User: A phenylalanine sits among the helices of this site on an ImmA/IrrE family metallo-endopeptidase from Pseudomonadota. How does my minibinder meet it?
Target: MRRLQTRLLKHRKEAKMVVNIFSLINEFQDRYPVDVNGLARALGIEVNYAYLGKDVSGMIERTNTGSYRITVNENDPRTRQRFTIAHELGHFIYHKDKMGEGIDDDRMYRSTNVGKYHNTNIGPREETQANKFAASLLMPMDIINQLKSDGINDCGMLADMLDVSKHAMCIRLGEPYEG
Starting binder: MKKRFTDEEIKEVVKEVFPELGIPLDEAMLELASRAFIALIREMGGEYTREELKELAREFLEESR

Co-folded model of the target and the binder:
Amino acid sequence: MRRLQTRLLKHRKEAKMVVNIFSLINEFQDRYPVDVNGLARALGIEVNYAYLGKDVSGMIERTNTGSYRITVNENDPRTRQRFTIAHELGHFIYHKDKMGEGIDDDRMYRSTNVGKYHNTNIGPREETQANKFAASLLMPMDIINQLKSDGINDCGMLADMLDVSKHAMCIRLGEPYEG
Amino acid sequence: MKKRFTDEEIKEVVKEVFPELGIPLDEAMLELASRAFIALIREMGGEYTREELKELAREFLEESR
């Protein structure tokens, strides 16, 4: 068990990175709410908060030193800011080769043609993948199942405990949302 | 018979192991786990029987949790 990962860590940079990302995510999902800022930091990704205008929720960019930075719209509610960070981590994990200098995301996470980068290599399929990743990161089903087994079944209570919006939790659980 | 499995075949093996270890089937987590396991298999190299590959997947997932 430990020997397999140890052999990997010593000799294989690219495979090590992918395995490390998976292991870090599992580690961070042991507790709730998931510390999405801590995960970004553990991956070497800076997270900044700044006003990005009313049409941009966030962006991820490659810095001139080759590292990565996420900027989140400071005017968004905290639960949306957390989802934005998770969404941009999805781009880091799955779309790094398509990123060029960066990716920006609109308020609905459906388009990258609104902000600074207007990245044409990222389309609806990539945005959906990043959204699915963000949902799975912030709302792990084994934590939700544990909370339900402990008697916590209300979508709003689950959302509060995982520090996500009720809307996001209702979508995650396939439940109707009334606003 | 030992062979070199495709990425999709390896993902199917990982998907089989998820319920055996009590891991909820989540498409994003399956994609992430499969990506990591494929990277490991490619780095190790060689050929496997399906049974060997499945045992490696089980070890990988148990070790990563």

Advisor: That is the target's Phe22, and the binder's second and third helices gather around it. All structures and outcomes here are computed, with no binding measurements behind them.

User: The binder's Ser64, in the third helix, touches target Phe22 and hydrogen-bonds to Gln5 and, through the backbone, Asn26. Is Ser64Ala predicted to bind worse?

Advisor: Yes, it is. Alanine keeps Phe22 but loses the hydrogen bonds, and binder Ala39 leaves target Val18. The missing hydroxyl may account for the drop in this setting.

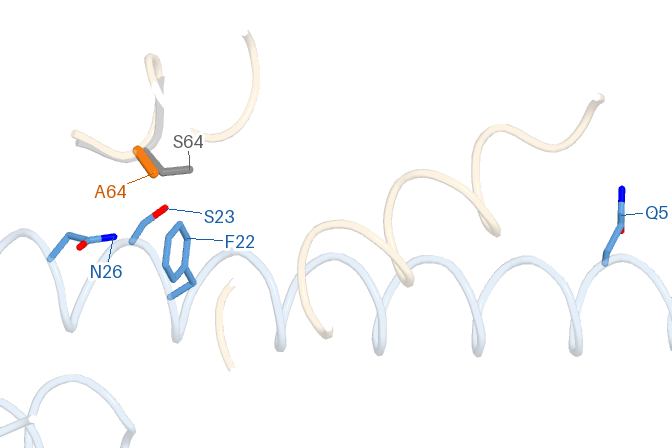
Ser64Ala near target Gln5, Phe22 and Asn26, with the old side chain gray, the new one orange and target residues blue. These views use one predicted model apiece and draw its polar contacts as dashes; the text follows the consensus of the predictions, so the two can differ.

User: Binder Glu43, in the second helix, lies against target Arg12 and Ala15, forming a salt bridge with the arginine. Should I prioritize Glu43His?

Advisor: There is no particular reason to; predicted binding is about unchanged. The binder takes a different pose, with histidine making no lasting contact. The salt bridge seems dispensable, and the starting design stays.

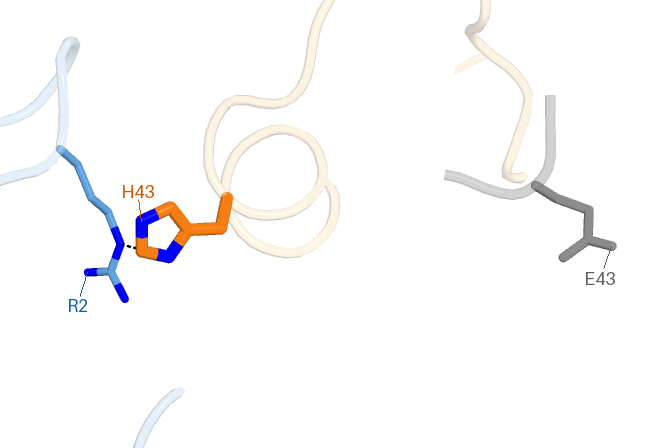
Glu43His near target Arg2, with the old binder laid onto the new pose.

User: The binder's Phe60, in the third helix, rests on target Val19 and Phe22. Is Phe60Tyr likely to be harmful?

Advisor: Yes, modelled binding weakens. Tyrosine keeps Val19 and reaches Gln5 but loses Phe22, while binder Ala39 loses target Ala15. The added hydroxyl probably fits this nonpolar spot poorly and shifts the ring.

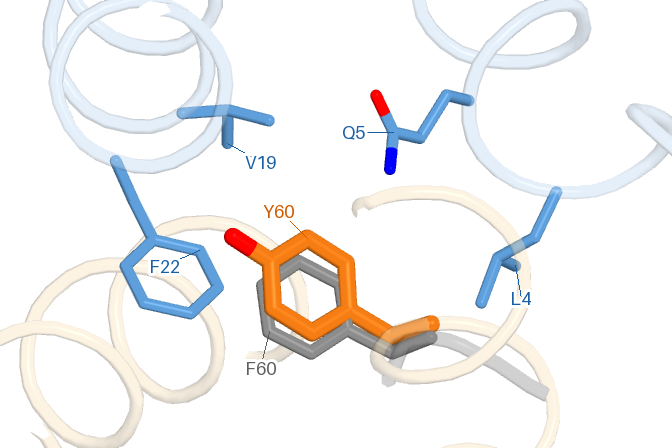
Phe60Tyr among target Leu4, Gln5, Val19 and Phe22.

User: Binder Arg35, in the second helix, touches target Tyr94 and hydrogen-bonds to the backbone of Ile93. Leu56, in the third, has no stable target contact. Is a mutant with Arg35Ile and Leu56Lys expected to bind worse?

Advisor: No, it is predicted to bind better and becomes the best design so far. Ile35 keeps Tyr94 without the hydrogen bond, and Lys56 makes no lasting contact. Binder Glu31 gains a hydrogen bond to target Gln129, while binder Leu32, Ala39 and Leu40 lose Ile25, Val18 and Leu8, respectively. A nonpolar residue may suit Tyr94, but neither replacement can be credited alone.

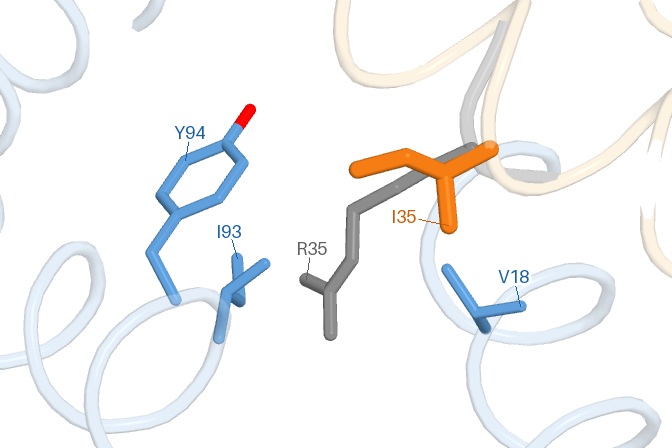
Arg35Ile beside target Val18, Ile93 and Tyr94.

User: In that design, binder Glu43 only grazes target Arg12. Should I prioritize Glu43Ala?

Advisor: Yes, predicted binding rises, so this is now the best design so far. Alanine settles against the target's His11 and Arg12. A small, helix-favoring residue may let the helices approach where glutamate and histidine offer little.

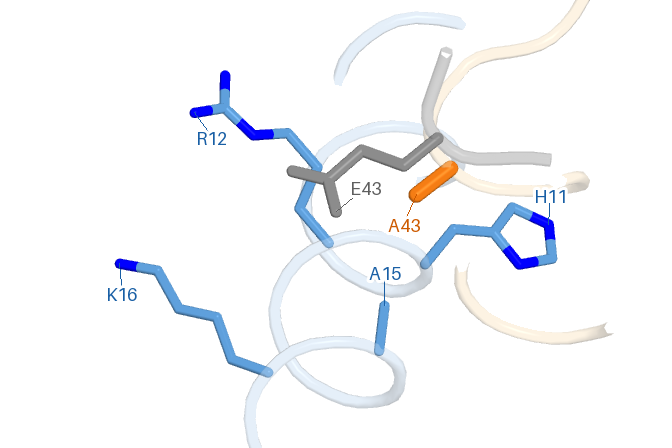
Glu43Ala with target His11, Arg12, Ala15 and Lys16.

User: Binder Ser64 now touches target Phe22 and keeps its backbone hydrogen bond to Asn26. Is Ser64Ala likely to be harmful here?

Advisor: No, it is predicted to be neutral and is not carried forward. Alanine retains only Phe22, and binder Glu31 loses its bond to target Gln129. Serine has no bond to target Gln5 in this design, which may explain why removing it costs less.

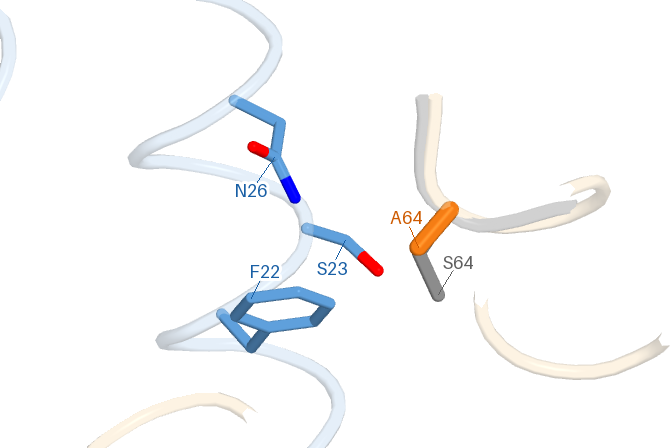
Ser64Ala beside target Phe22, Ser23 and Asn26.

User: The binder's Asp26, in the loop before the second helix, hydrogen-bonds to target Ser136 and forms a salt bridge with Arg172. Is Asp26Asn a worse binder in the predictions?

Advisor: Yes, far worse, and it has no reliable placement on the target. Asparagine is similar in size but neutral, so the charge facing Arg172 probably anchors this loop.

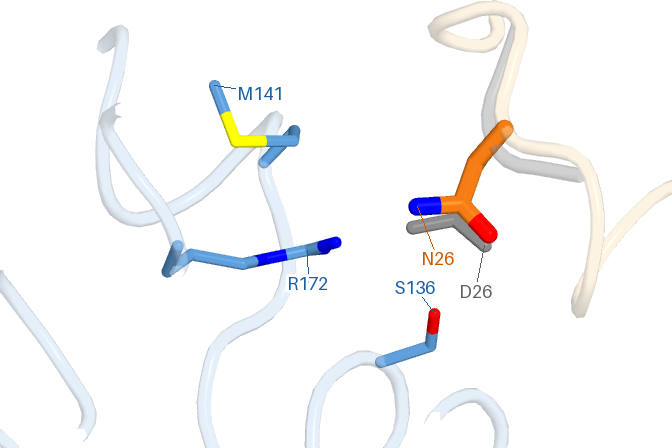
Asp26Asn laid onto the earlier design's pose, near target Ser136, Met141 and Arg172.

User: Binder Pro24, in the same loop, lies on target Met141 and Asp142, while Ile35 touches Val18 and Tyr94. Should I prioritize Pro24Asn with Ile35Val?

Advisor: No, predicted binding falls sharply. Asn24 hydrogen-bonds to Asp142 but leaves Met141, Val35 keeps only Val18, and binder Glu31 loses its bond to target Gln129. The new polar contacts apparently cannot make up for lost packing, though the cost cannot be divided between the replacements.

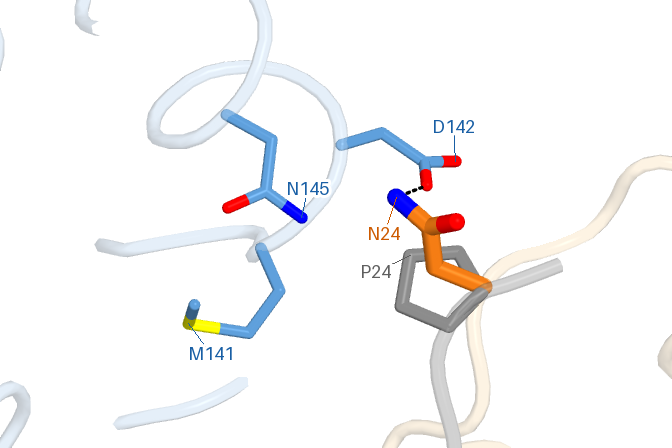
Pro24Asn near target Met141, Asp142 and Asn145.

User: Binder Glu31, in the second helix, leans on target Tyr94 and hydrogen-bonds to Gln129. Is Glu31Pro likely to be harmful?

Advisor: Yes, it is predicted to be very harmful. Proline keeps Tyr94 but not Gln129. Binder Ala28 and Met29 gain target Phe133 and Ile25, respectively, while Ala43 loses Arg12 and Ser64 loses its bond to Asn26. Besides removing the acid, proline probably distorts the helix.

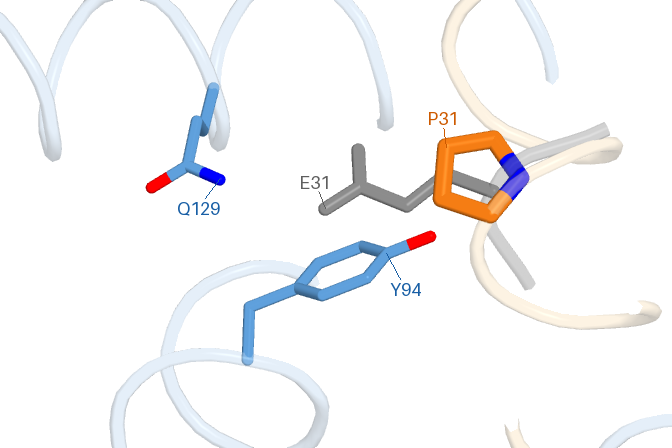
Glu31Pro beside target Tyr94 and Gln129.

User: Is Glu31Leu, replacing the same glutamate by target Tyr94 and Gln129, expected to bind worse?

Advisor: Yes, predicted binding is much weaker, with no dependable pose. Leucine suits helices, so distortion is unlikely to be the whole story here. The polar, acidic side chain itself seems to matter.

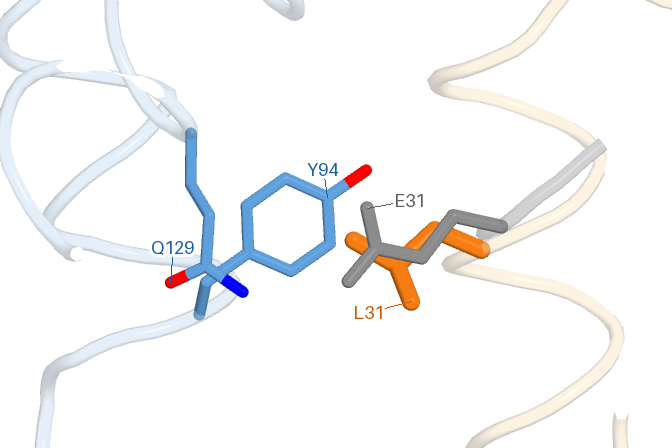
Glu31Leu with target Tyr94 and Gln129.

User: Binder Ile35 sits against target Val18 and Tyr94. Should I prioritize Ile35Leu?

Advisor: Yes, modelled binding improves, making this the best design so far. Leucine touches the same residues, and binder Leu32 gains a backbone hydrogen bond to Tyr94. Leucine branches farther from the backbone and favors helices more than isoleucine does, which may seat this helix better.

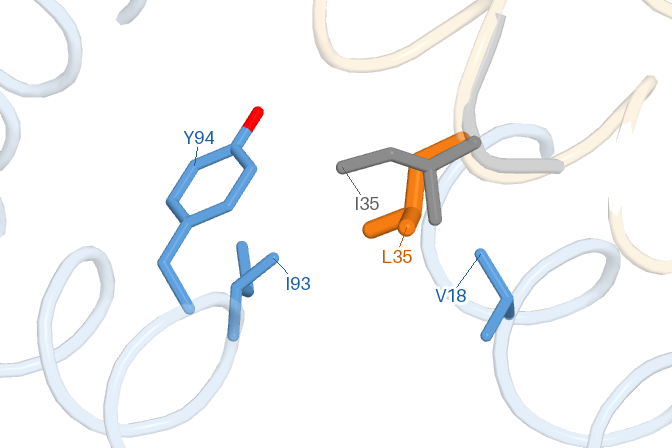
Ile35Leu among target Val18, Ile93 and Tyr94.

User: Binder Glu31 still meets target Tyr94 and Gln129. Is Glu31Lys likely to be harmful?

Advisor: Yes, the predicted loss is large, and no convincing pose emerges. Lysine is long and polar but positive, and it cannot accept a hydrogen bond. All the replacements here point to a preference for the acid. The Gln129 bond alone may not explain that, since the later Ser64Ala mutant loses it at no clear cost.

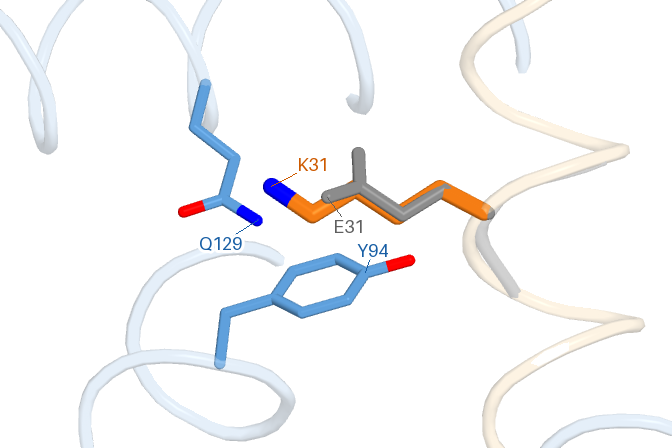
Glu31Lys laid onto the earlier design's pose, beside target Tyr94 and Gln129.

User: Binder Pro24 rests on target Met141 and Asp142. Is Pro24Tyr predicted to bind worse?

Advisor: Yes, it is. Tyrosine keeps Met141 but loses Asp142, and binder Leu32 shifts from target Ile25 to Ile21. Proline's compact, rigid ring may hold the loop in a shape that neither tyrosine nor asparagine maintains.

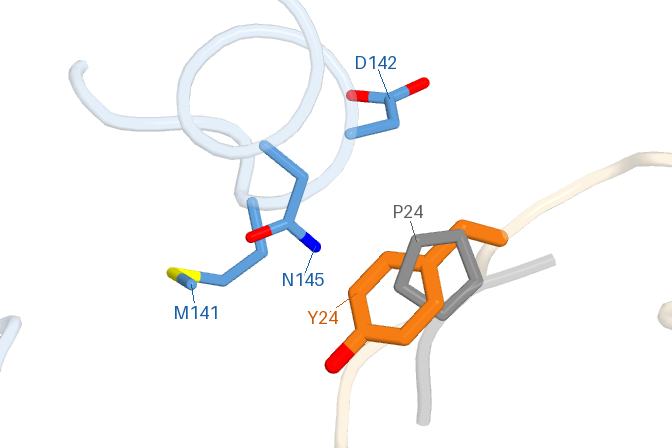
Pro24Tyr near target Met141, Asp142 and Asn145.

User: Binder Leu35 lies against target Val18 and Tyr94. Should I prioritize Leu35Val?

Advisor: No, computed binding falls. Valine only brushes Val18 and loses Tyr94, so it is probably too short to span them. That suggests valine also contributes to the drop when paired with Pro24Asn.

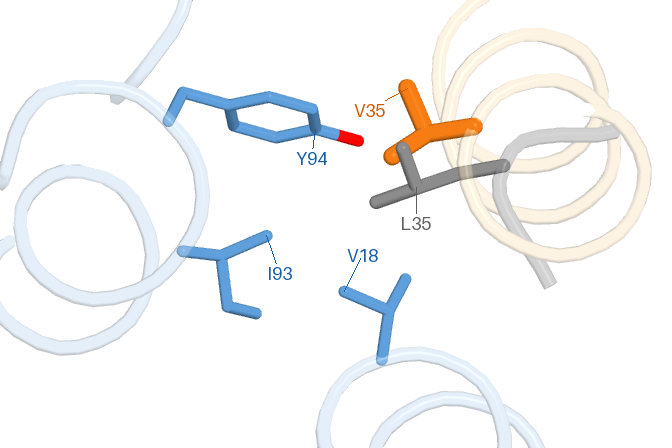
Leu35Val with target Val18, Ile93 and Tyr94.

User: Binder Ala28, early in the second helix, lightly contacts target Tyr94, Lys132, Phe133 and Ser136. Is Ala28Ile likely to be harmful?

Advisor: Yes, predicted binding drops steeply. Isoleucine presses on Lys132, Phe133 and Ser136, binder Met29 gains target Ile25, and Glu31 gains a hydrogen bond to Tyr94. However, binder Leu32 loses Ile25 and its backbone bond to Tyr94, and Leu35 loses Val18. The extra bulk probably wedges the helix out of place.

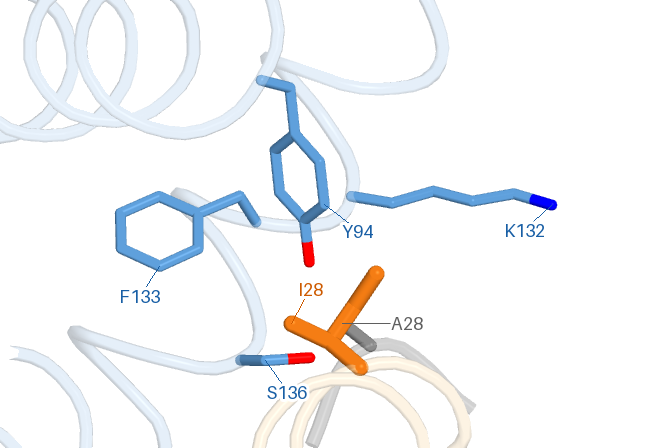
Ala28Ile against target Tyr94, Lys132, Phe133 and Ser136.

User: Binder Leu32, in the second helix, contacts target Phe22 and Ile25 and has that backbone hydrogen bond to Tyr94. Is Leu32Ala expected to bind worse?

Advisor: Yes, far worse in the prediction, which finds no trustworthy pose. Alanine probably leaves a hole in the nonpolar center of the interface.

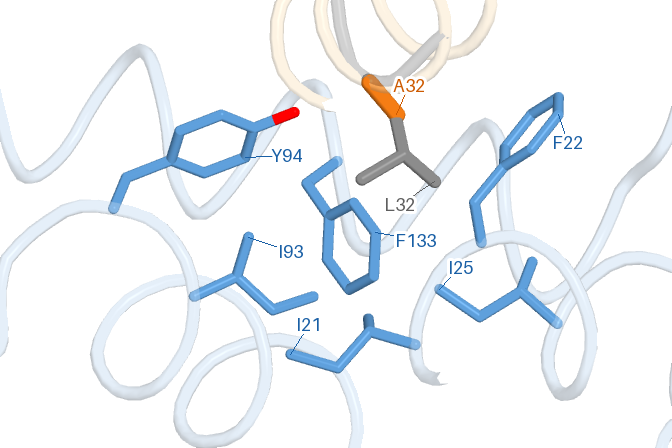
Leu32Ala laid onto the earlier design's pose, among target Ile21, Phe22, Ile25, Ile93, Tyr94 and Phe133.

User: Which design comes out best overall?

Advisor: The Ile35Leu mutant, which differs from the start by Arg35Leu, Glu43Ala and Leu56Lys. It is predicted to bind far better than the starting design, with a confidently modelled interface.
Final binder: MKKRFTDEEIKEVVKEVFPELGIPLDEAMLELASLAFIALIRAMGGEYTREELKEKAREFLEESR

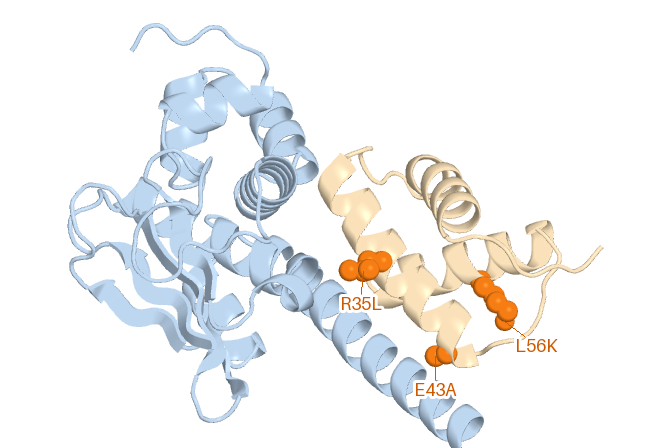
The whole final complex, with the target pale blue, the binder pale orange and side chains that differ from the start as orange spheres.

User: What does this target want from a binder?

Advisor: The predictions favor a nonpolar center, with binder Leu32 on target Phe22 and Ile25, Phe60 on Val19 and Phe22, and Leu35 spanning Val18 and Tyr94. Binder Met29, Ala33, Ala36 and Leu61 add packing, though no mutant tests them.

Around that center they favor acids, with binder Asp26 facing target Arg172 and Ser136, and Glu31 facing Gln129 and Tyr94. They also favor proline at binder position 24 and alanine at 28 and 43. Serine at 64 matters in the starting design but not clearly later, and Lys56 is never assessed alone.

They argue against removing either acid, shortening the side chains at 32 or 35, adding a hydroxyl at 60, or crowding position 28.